User: A phenylalanine on a loop of this nitroreductase lies among several side chains of a 68-residue minibinder.
The target: MNNLLRNVLTRRSIHSFDTRQIKDEELTEILESGKLISTAVKNQPWHFTVIQNKSVLSKINAKNSEAFLAYGHDLFKDRQSEEPFNFLKNAPTLLIISGKNDIKYAQDAANTVFGSMMLAAEKFGIGSCWTHSLKILFDSQEGKEIVDEISLPPLYTPLCAGVFGYKEAISSPGAVCLNDDIVHIIR
The starting binder: DDLLRYFRIAVRGLKRAKTREELAVWLDVMETVVEQADEDEYEEMRAEVEELEEDPSFQALLEAIFNQ
What does the site look like?

Advisor: That residue, Phe85, forms a hydrophobic patch with the target's Phe68, Leu69 and Phe87. The binder also meets the target's N-terminal stretch. All structures and binding effects here are computed and would need experimental confirmation. Edited residues are the binder's and their contact partners the target's. The best design so far is the reference.

User: Threonine 32 touches Phe85 and Lys89; glutamine 36 touches Phe85 and Asn86's backbone. What's the binding outcome of threonine 32 to asparagine with glutamine 36 to valine?

Advisor: No meaningful shift is predicted. Both still touch Phe85, and a hydrogen bond to Lys89 may offset the one lost to Asn86.

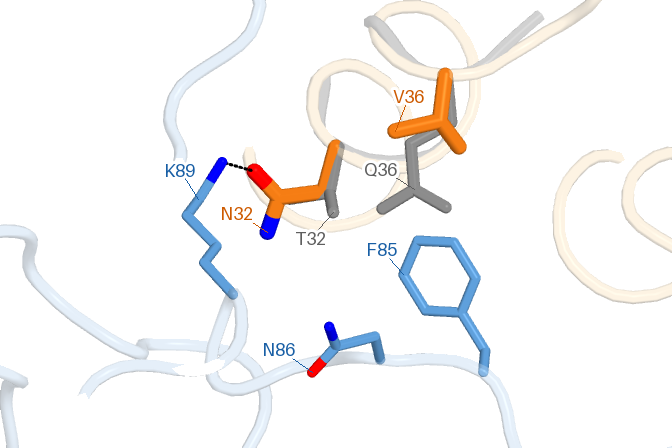
Threonine 32 to asparagine and glutamine 36 to valine near Phe85 and Lys89, with old side chains gray, new ones orange and the target blue. Here and below, any dashes link polar atoms that lie close in one sampled model; some don't hold up in repeat predictions, and the text doesn't count them.

User: Aspartate 2 hydrogen-bonds to Ser81; glutamate 35 touches Ser13 and His15 and pairs with Lys89. Could aspartate 2 to glutamate with glutamate 35 to phenylalanine cost some grip?

Advisor: Yes, the predicted grip loosens. Glu2 only grazes Ser81, and Phe35 rests on His15 but cannot pair with Lys89. Either loss could matter.

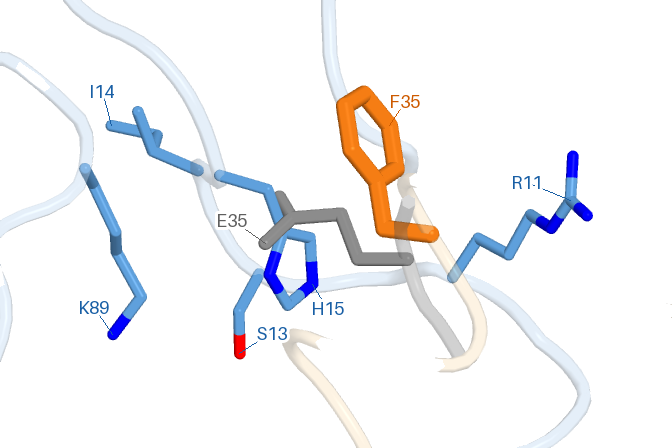
Glutamate 35 to phenylalanine beside His15 and Lys89.

User: Valine 29 contacts Phe68, Phe87 and Ser133. Gain, loss or no change from valine 29 to aspartate, again with glutamate 35 to phenylalanine?

Advisor: A predicted loss. Asp29 hydrogen-bonds to Ser133 but leaves Phe87. Charge beside Phe68 is probably costly, and Phe35 again forfeits the salt bridge.

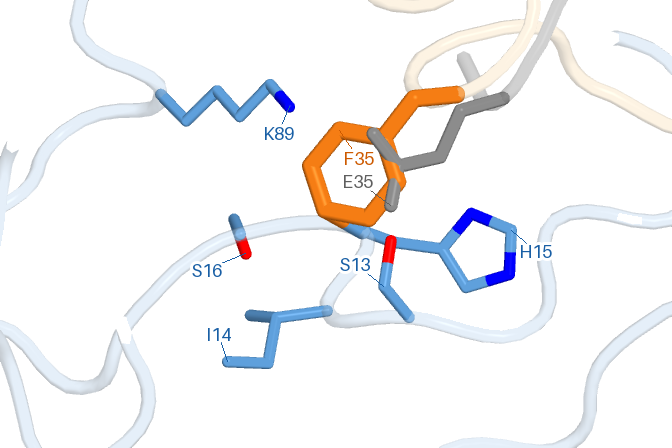
Glutamate 35 to phenylalanine among Ile14, His15, Ser16 and Lys89.

User: Tyrosine 6 covers the hydrophobic patch; isoleucine 9 lies against Phe68, Leu69, Tyr71, Gly72 and Phe76. How does tyrosine 6 to valine with isoleucine 9 to valine alter recognition?

Advisor: Predicted recognition is essentially unchanged. Both leave Leu69, but Val6 reaches Phe76 and Val9 reaches Leu75, perhaps compensating.

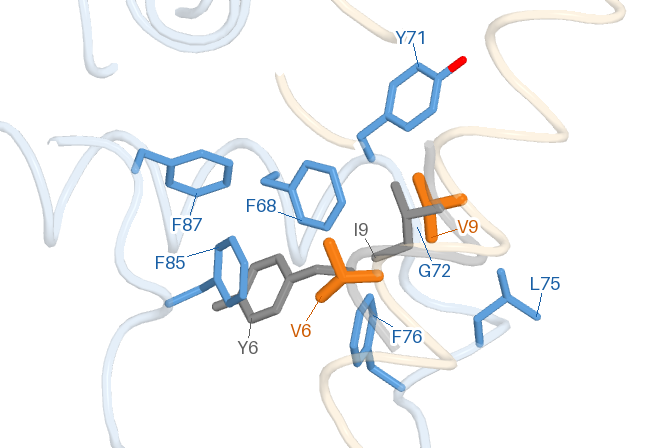
Tyrosine 6 to valine and isoleucine 9 to valine near Phe68, Phe76 and Phe85.

User: Neither aspartate 1 nor phenylalanine 66 has a steady contact. What comes of aspartate 1 to proline with phenylalanine 66 to leucine?

Advisor: A predicted improvement, making this the reference. Pro1 sits against Glu83 and Phe85, while Leu66 brushes Asn2. Swapping an acid for a nonpolar ring near Glu83 plausibly helps, though neither edit is tested alone.

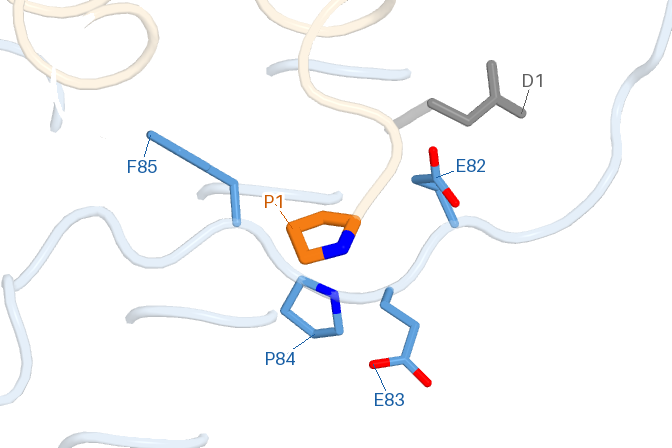
Aspartate 1 to proline by Glu83 and Phe85, with the old binder laid onto the new pose.

User: Arginine 5 now pairs with Asp78, and glutamate 53 with Arg6; tyrosine 6 and glutamine 36 touch Phe85. Could arginine 5, tyrosine 6 and glutamine 36 each to methionine, with glutamate 53 to tryptophan, weaken the hold?

Advisor: Yes, sharply in the prediction. Both salt bridges go, and Met6 lacks the tyrosine's backbone hydrogen bonds and its reach to Leu69 and Phe87. These losses may add up.

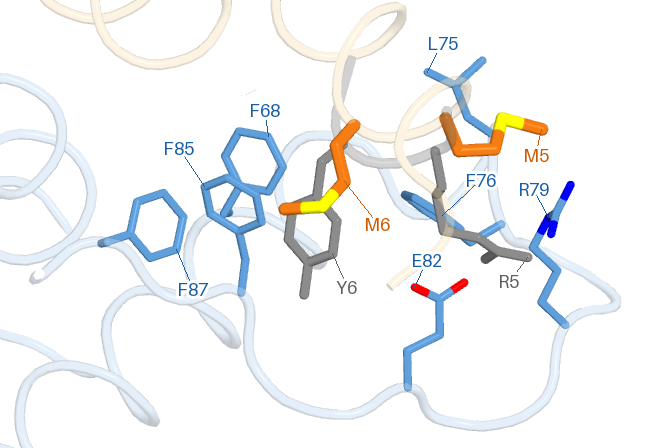
Arginine 5 and tyrosine 6 to methionine near Phe68, Phe76 and Phe85.

User: Arginine 12 pairs with Asp74, and alanine 24 skims His132. Gain, loss or no change from tyrosine 6 to phenylalanine, arginine 12 to lysine, alanine 24 to isoleucine and glutamine 36 to alanine?

Advisor: No real change is predicted. Lys12 keeps the salt bridge, Ile24 meets His132 and Ala36 touches Phe85. Phe6 still covers the patch, suggesting the hydroxyl is dispensable.

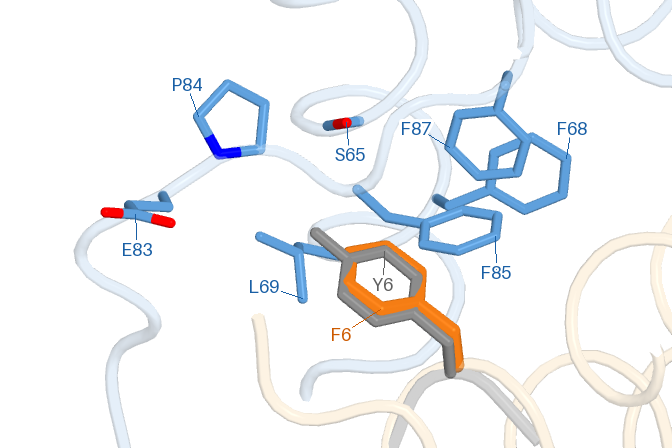
Tyrosine 6 to phenylalanine against Phe68, Leu69, Phe85 and Phe87.

User: Aspartate 2 now bonds to Glu82 through its backbone, glutamate 39 pairs with Arg11, and leucine 52 and phenylalanine 58 touch Leu5. How does recognition respond to aspartate 2 to glutamate, glutamate 39 to aspartate, and both leucine 52 and phenylalanine 58 to tyrosine?

Advisor: It is predicted to worsen greatly. Glu2 moves to Ser81, Asp39 misses Arg11, and neither tyrosine holds Leu5. A looser fit around the target's N-terminal stretch may be responsible.

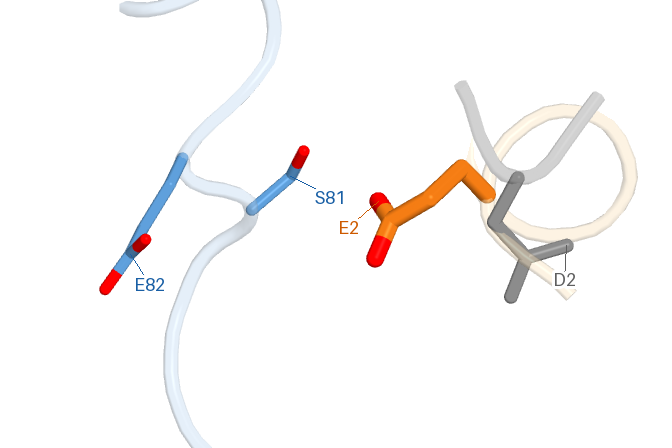
Aspartate 2 to glutamate near Ser81 and Glu82.

User: Arginine 5, arginine 12 and glutamate 53 form salt bridges; valine 33 touches Phe85. What's the outcome of arginine 5 to isoleucine, arginine 12 to valine, valine 33 to methionine and glutamate 53 to isoleucine?

Advisor: Little predicted shift. Those bridges vanish, but Ile5 keeps Phe76, Val12 keeps Leu75, Met33 adds Phe68 and Ile53 retains Leu5. Packing apparently can substitute for these charge pairs.

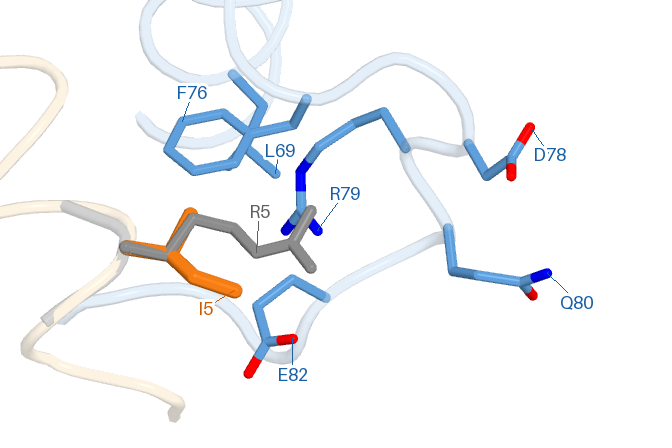
Arginine 5 to isoleucine near Phe76, Asp78 and Arg79.

User: Leucine 27 touches Leu4. Could leucine 27 to methionine, with valine 33 to alanine beside Phe85, cost any grip?

Advisor: No, the predicted grip tightens, and this becomes the reference. Met27 adds Val8, Ala33 keeps Phe85, and binder Asp28 gains a hydrogen bond to Ser133. The pair may let the second helix settle better.

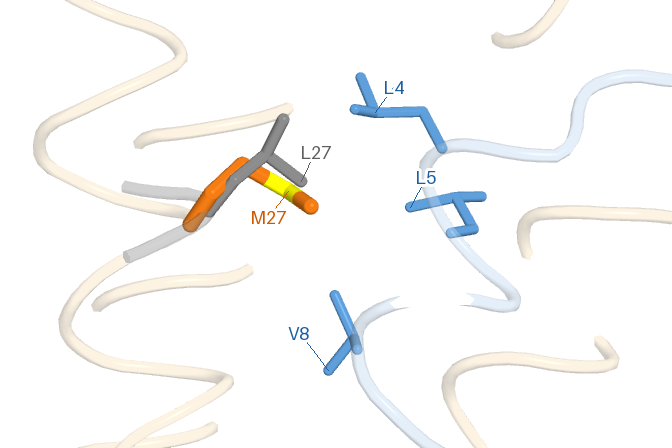
Leucine 27 to methionine near Leu4, Leu5 and Val8.

User: Aspartate 38 and aspartate 40 lack steady contacts. Gain, loss or no change from aspartate 38 to asparagine with aspartate 40 to glutamate?

Advisor: No appreciable change is predicted, probably because both remain clear of the target.

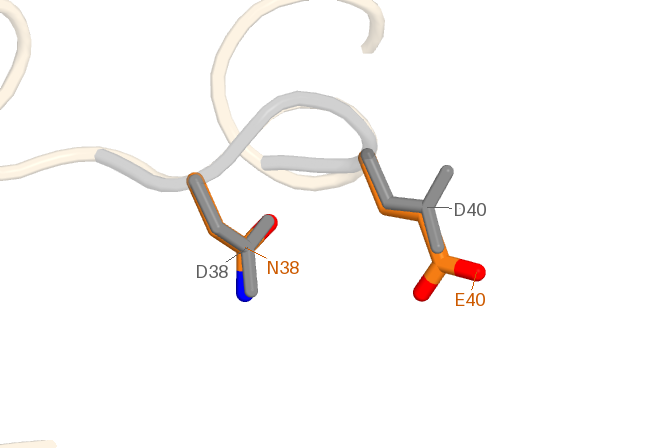
Aspartate 38 to asparagine and aspartate 40 to glutamate, with no target residue close enough to draw.

User: Tyrosine 6 still spans the patch, and alanine 24 touches His132. How does tyrosine 6 to histidine with alanine 24 to glycine alter recognition?

Advisor: Predicted recognition is much worse. His6 loses Ser65, Leu69 and Phe87, and Gly24 hardly reaches His132. Valine was tolerated at 6, so size alone is an unlikely explanation; histidine's polarity or glycine loosening the helix may contribute.

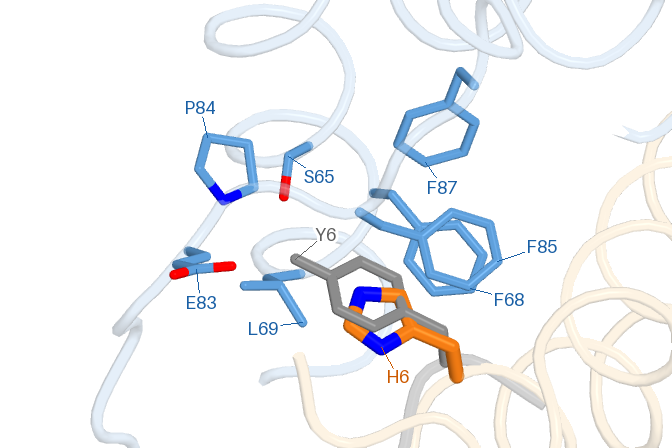
Tyrosine 6 to histidine near Phe68, Leu69, Phe85 and Phe87.

User: Arginine 12 contacts Tyr71, Asp74 and Leu75; valine 29 and alanine 33 touch Phe85; leucine 66 brushes Asn2. What follows from arginine 12 to histidine, valine 29 to alanine, alanine 33 to phenylalanine and leucine 66 to lysine?

Advisor: No meaningful predicted shift. His12 gives up Asp74, and Lys66 has no steady partner. Phe33 covers Phe85 and Phe87, seemingly replacing what Ala29 surrenders.

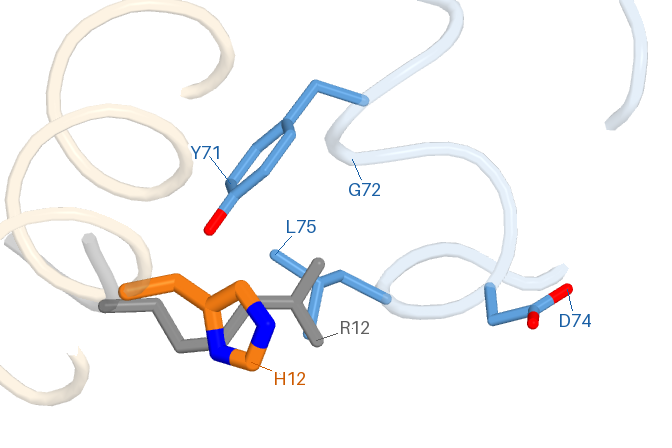
Arginine 12 to histidine beside Tyr71, Asp74 and Leu75.

User: Arginine 5 lies against Leu69 and Phe76, and glutamate 31 against Val8 and Arg11. Could arginine 5 to glutamine with glutamate 31 to alanine loosen the hold?

Advisor: Yes, the modelled hold weakens. Ala31 keeps its partners, but Gln5 and binder Ile9 lose Leu69. Isoleucine at 5 also lost Leu69 without penalty, so the contacts leave the cause unclear.

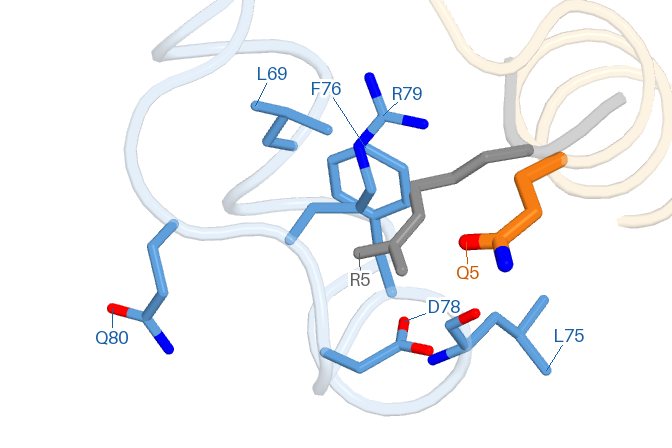
Arginine 5 to glutamine near Leu69 and Phe76.

User: Arginine 16 grazes Tyr71, valine 29 and threonine 32 touch Phe85, and glutamate 53 pairs with Arg6. Gain, loss or no change from arginine 16 to methionine, valine 29 to histidine, threonine 32 to proline and glutamate 53 to tryptophan?

Advisor: A large predicted loss, with no reliable binding arrangement to inspect. Proline may disrupt the second helix, and histidine may suit the hydrophobic patch poorly.

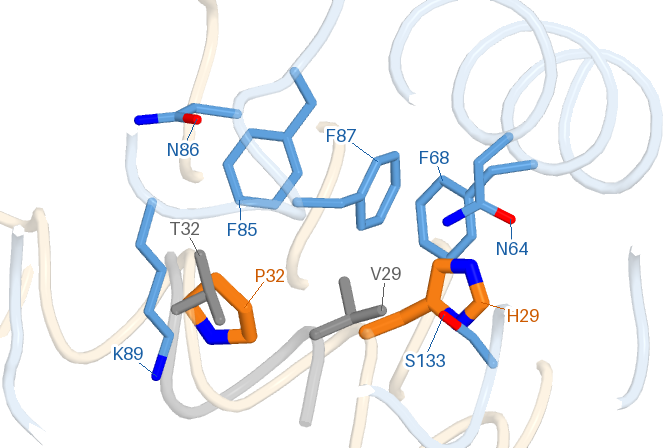
Valine 29 to histidine and threonine 32 to proline near Phe68, Phe85 and Lys89.

User: Arginine 12 pairs with Asp74 and glutamate 53 with Arg6; glutamates 21 and 39 currently lack steady partners. How does recognition change with arginine 12 to glutamate, glutamate 21 to serine, glutamate 39 to aspartate and glutamate 53 to glutamine?

Advisor: It is predicted to improve, giving a new reference. Glu12 moves to Phe76, Ser21 brushes Lys135, Gln53 skims the N-terminal stretch and Asp39 pairs with Arg11. That bridge may help, but the same edit formed none in an earlier variant, so credit stays shared.

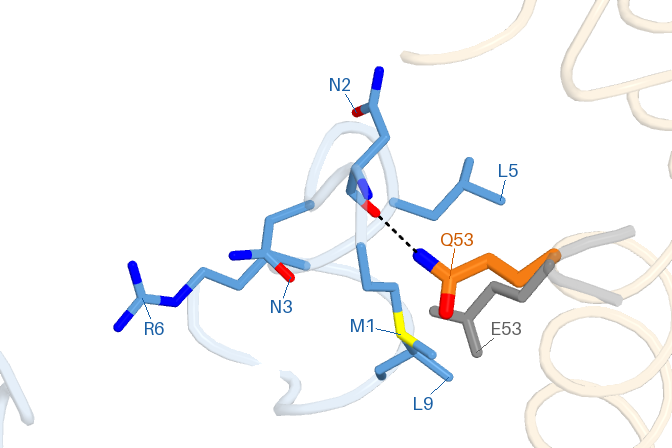
Glutamate 53 to glutamine near Met1, Asn2, Leu5 and Leu9.

User: Which design is best overall?

Advisor: This latest reference, predicted to bind far better than the start: PDLLRYFRIAVEGLKRAKTRSELAVWMDVMETAVEQADDDEYEEMRAEVEELQEDPSFQALLEAILNQ

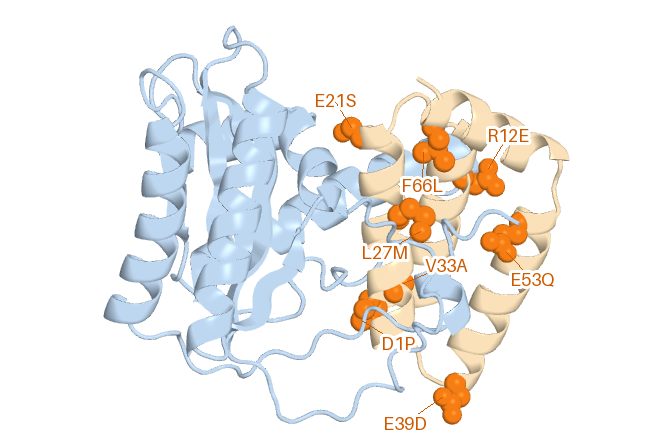
The final complex, with the target pale blue, the binder pale orange and changed side chains as orange spheres.

User: What does this target want from a binder?

Advisor: The predictions favor hydrophobic cover for its Phe68 and Phe85: tyrosine or phenylalanine at binder position 6, though valine is tolerated, and nonpolar side chains at 9, 29 and 33. The best design also has proline at 1, methionine at 27, and hydrophobic residues at 30, 34, 49 and 62 against the target's N-terminal stretch.

Around that core, they favor binder Asp28 by the target's His132 and Ser133, binder Glu35 by its Lys89, and an acid at 39 near its Arg11. Binder positions 12 and 36 accept varied side chains.

Edits to treat warily, all tested only in combination, are glutamate at 2, methionine or glutamine at 5, histidine or methionine at 6, glycine at 24, aspartate or histidine at 29, proline at 32, phenylalanine at 35, tyrosine at 52 and 58, and tryptophan at 53.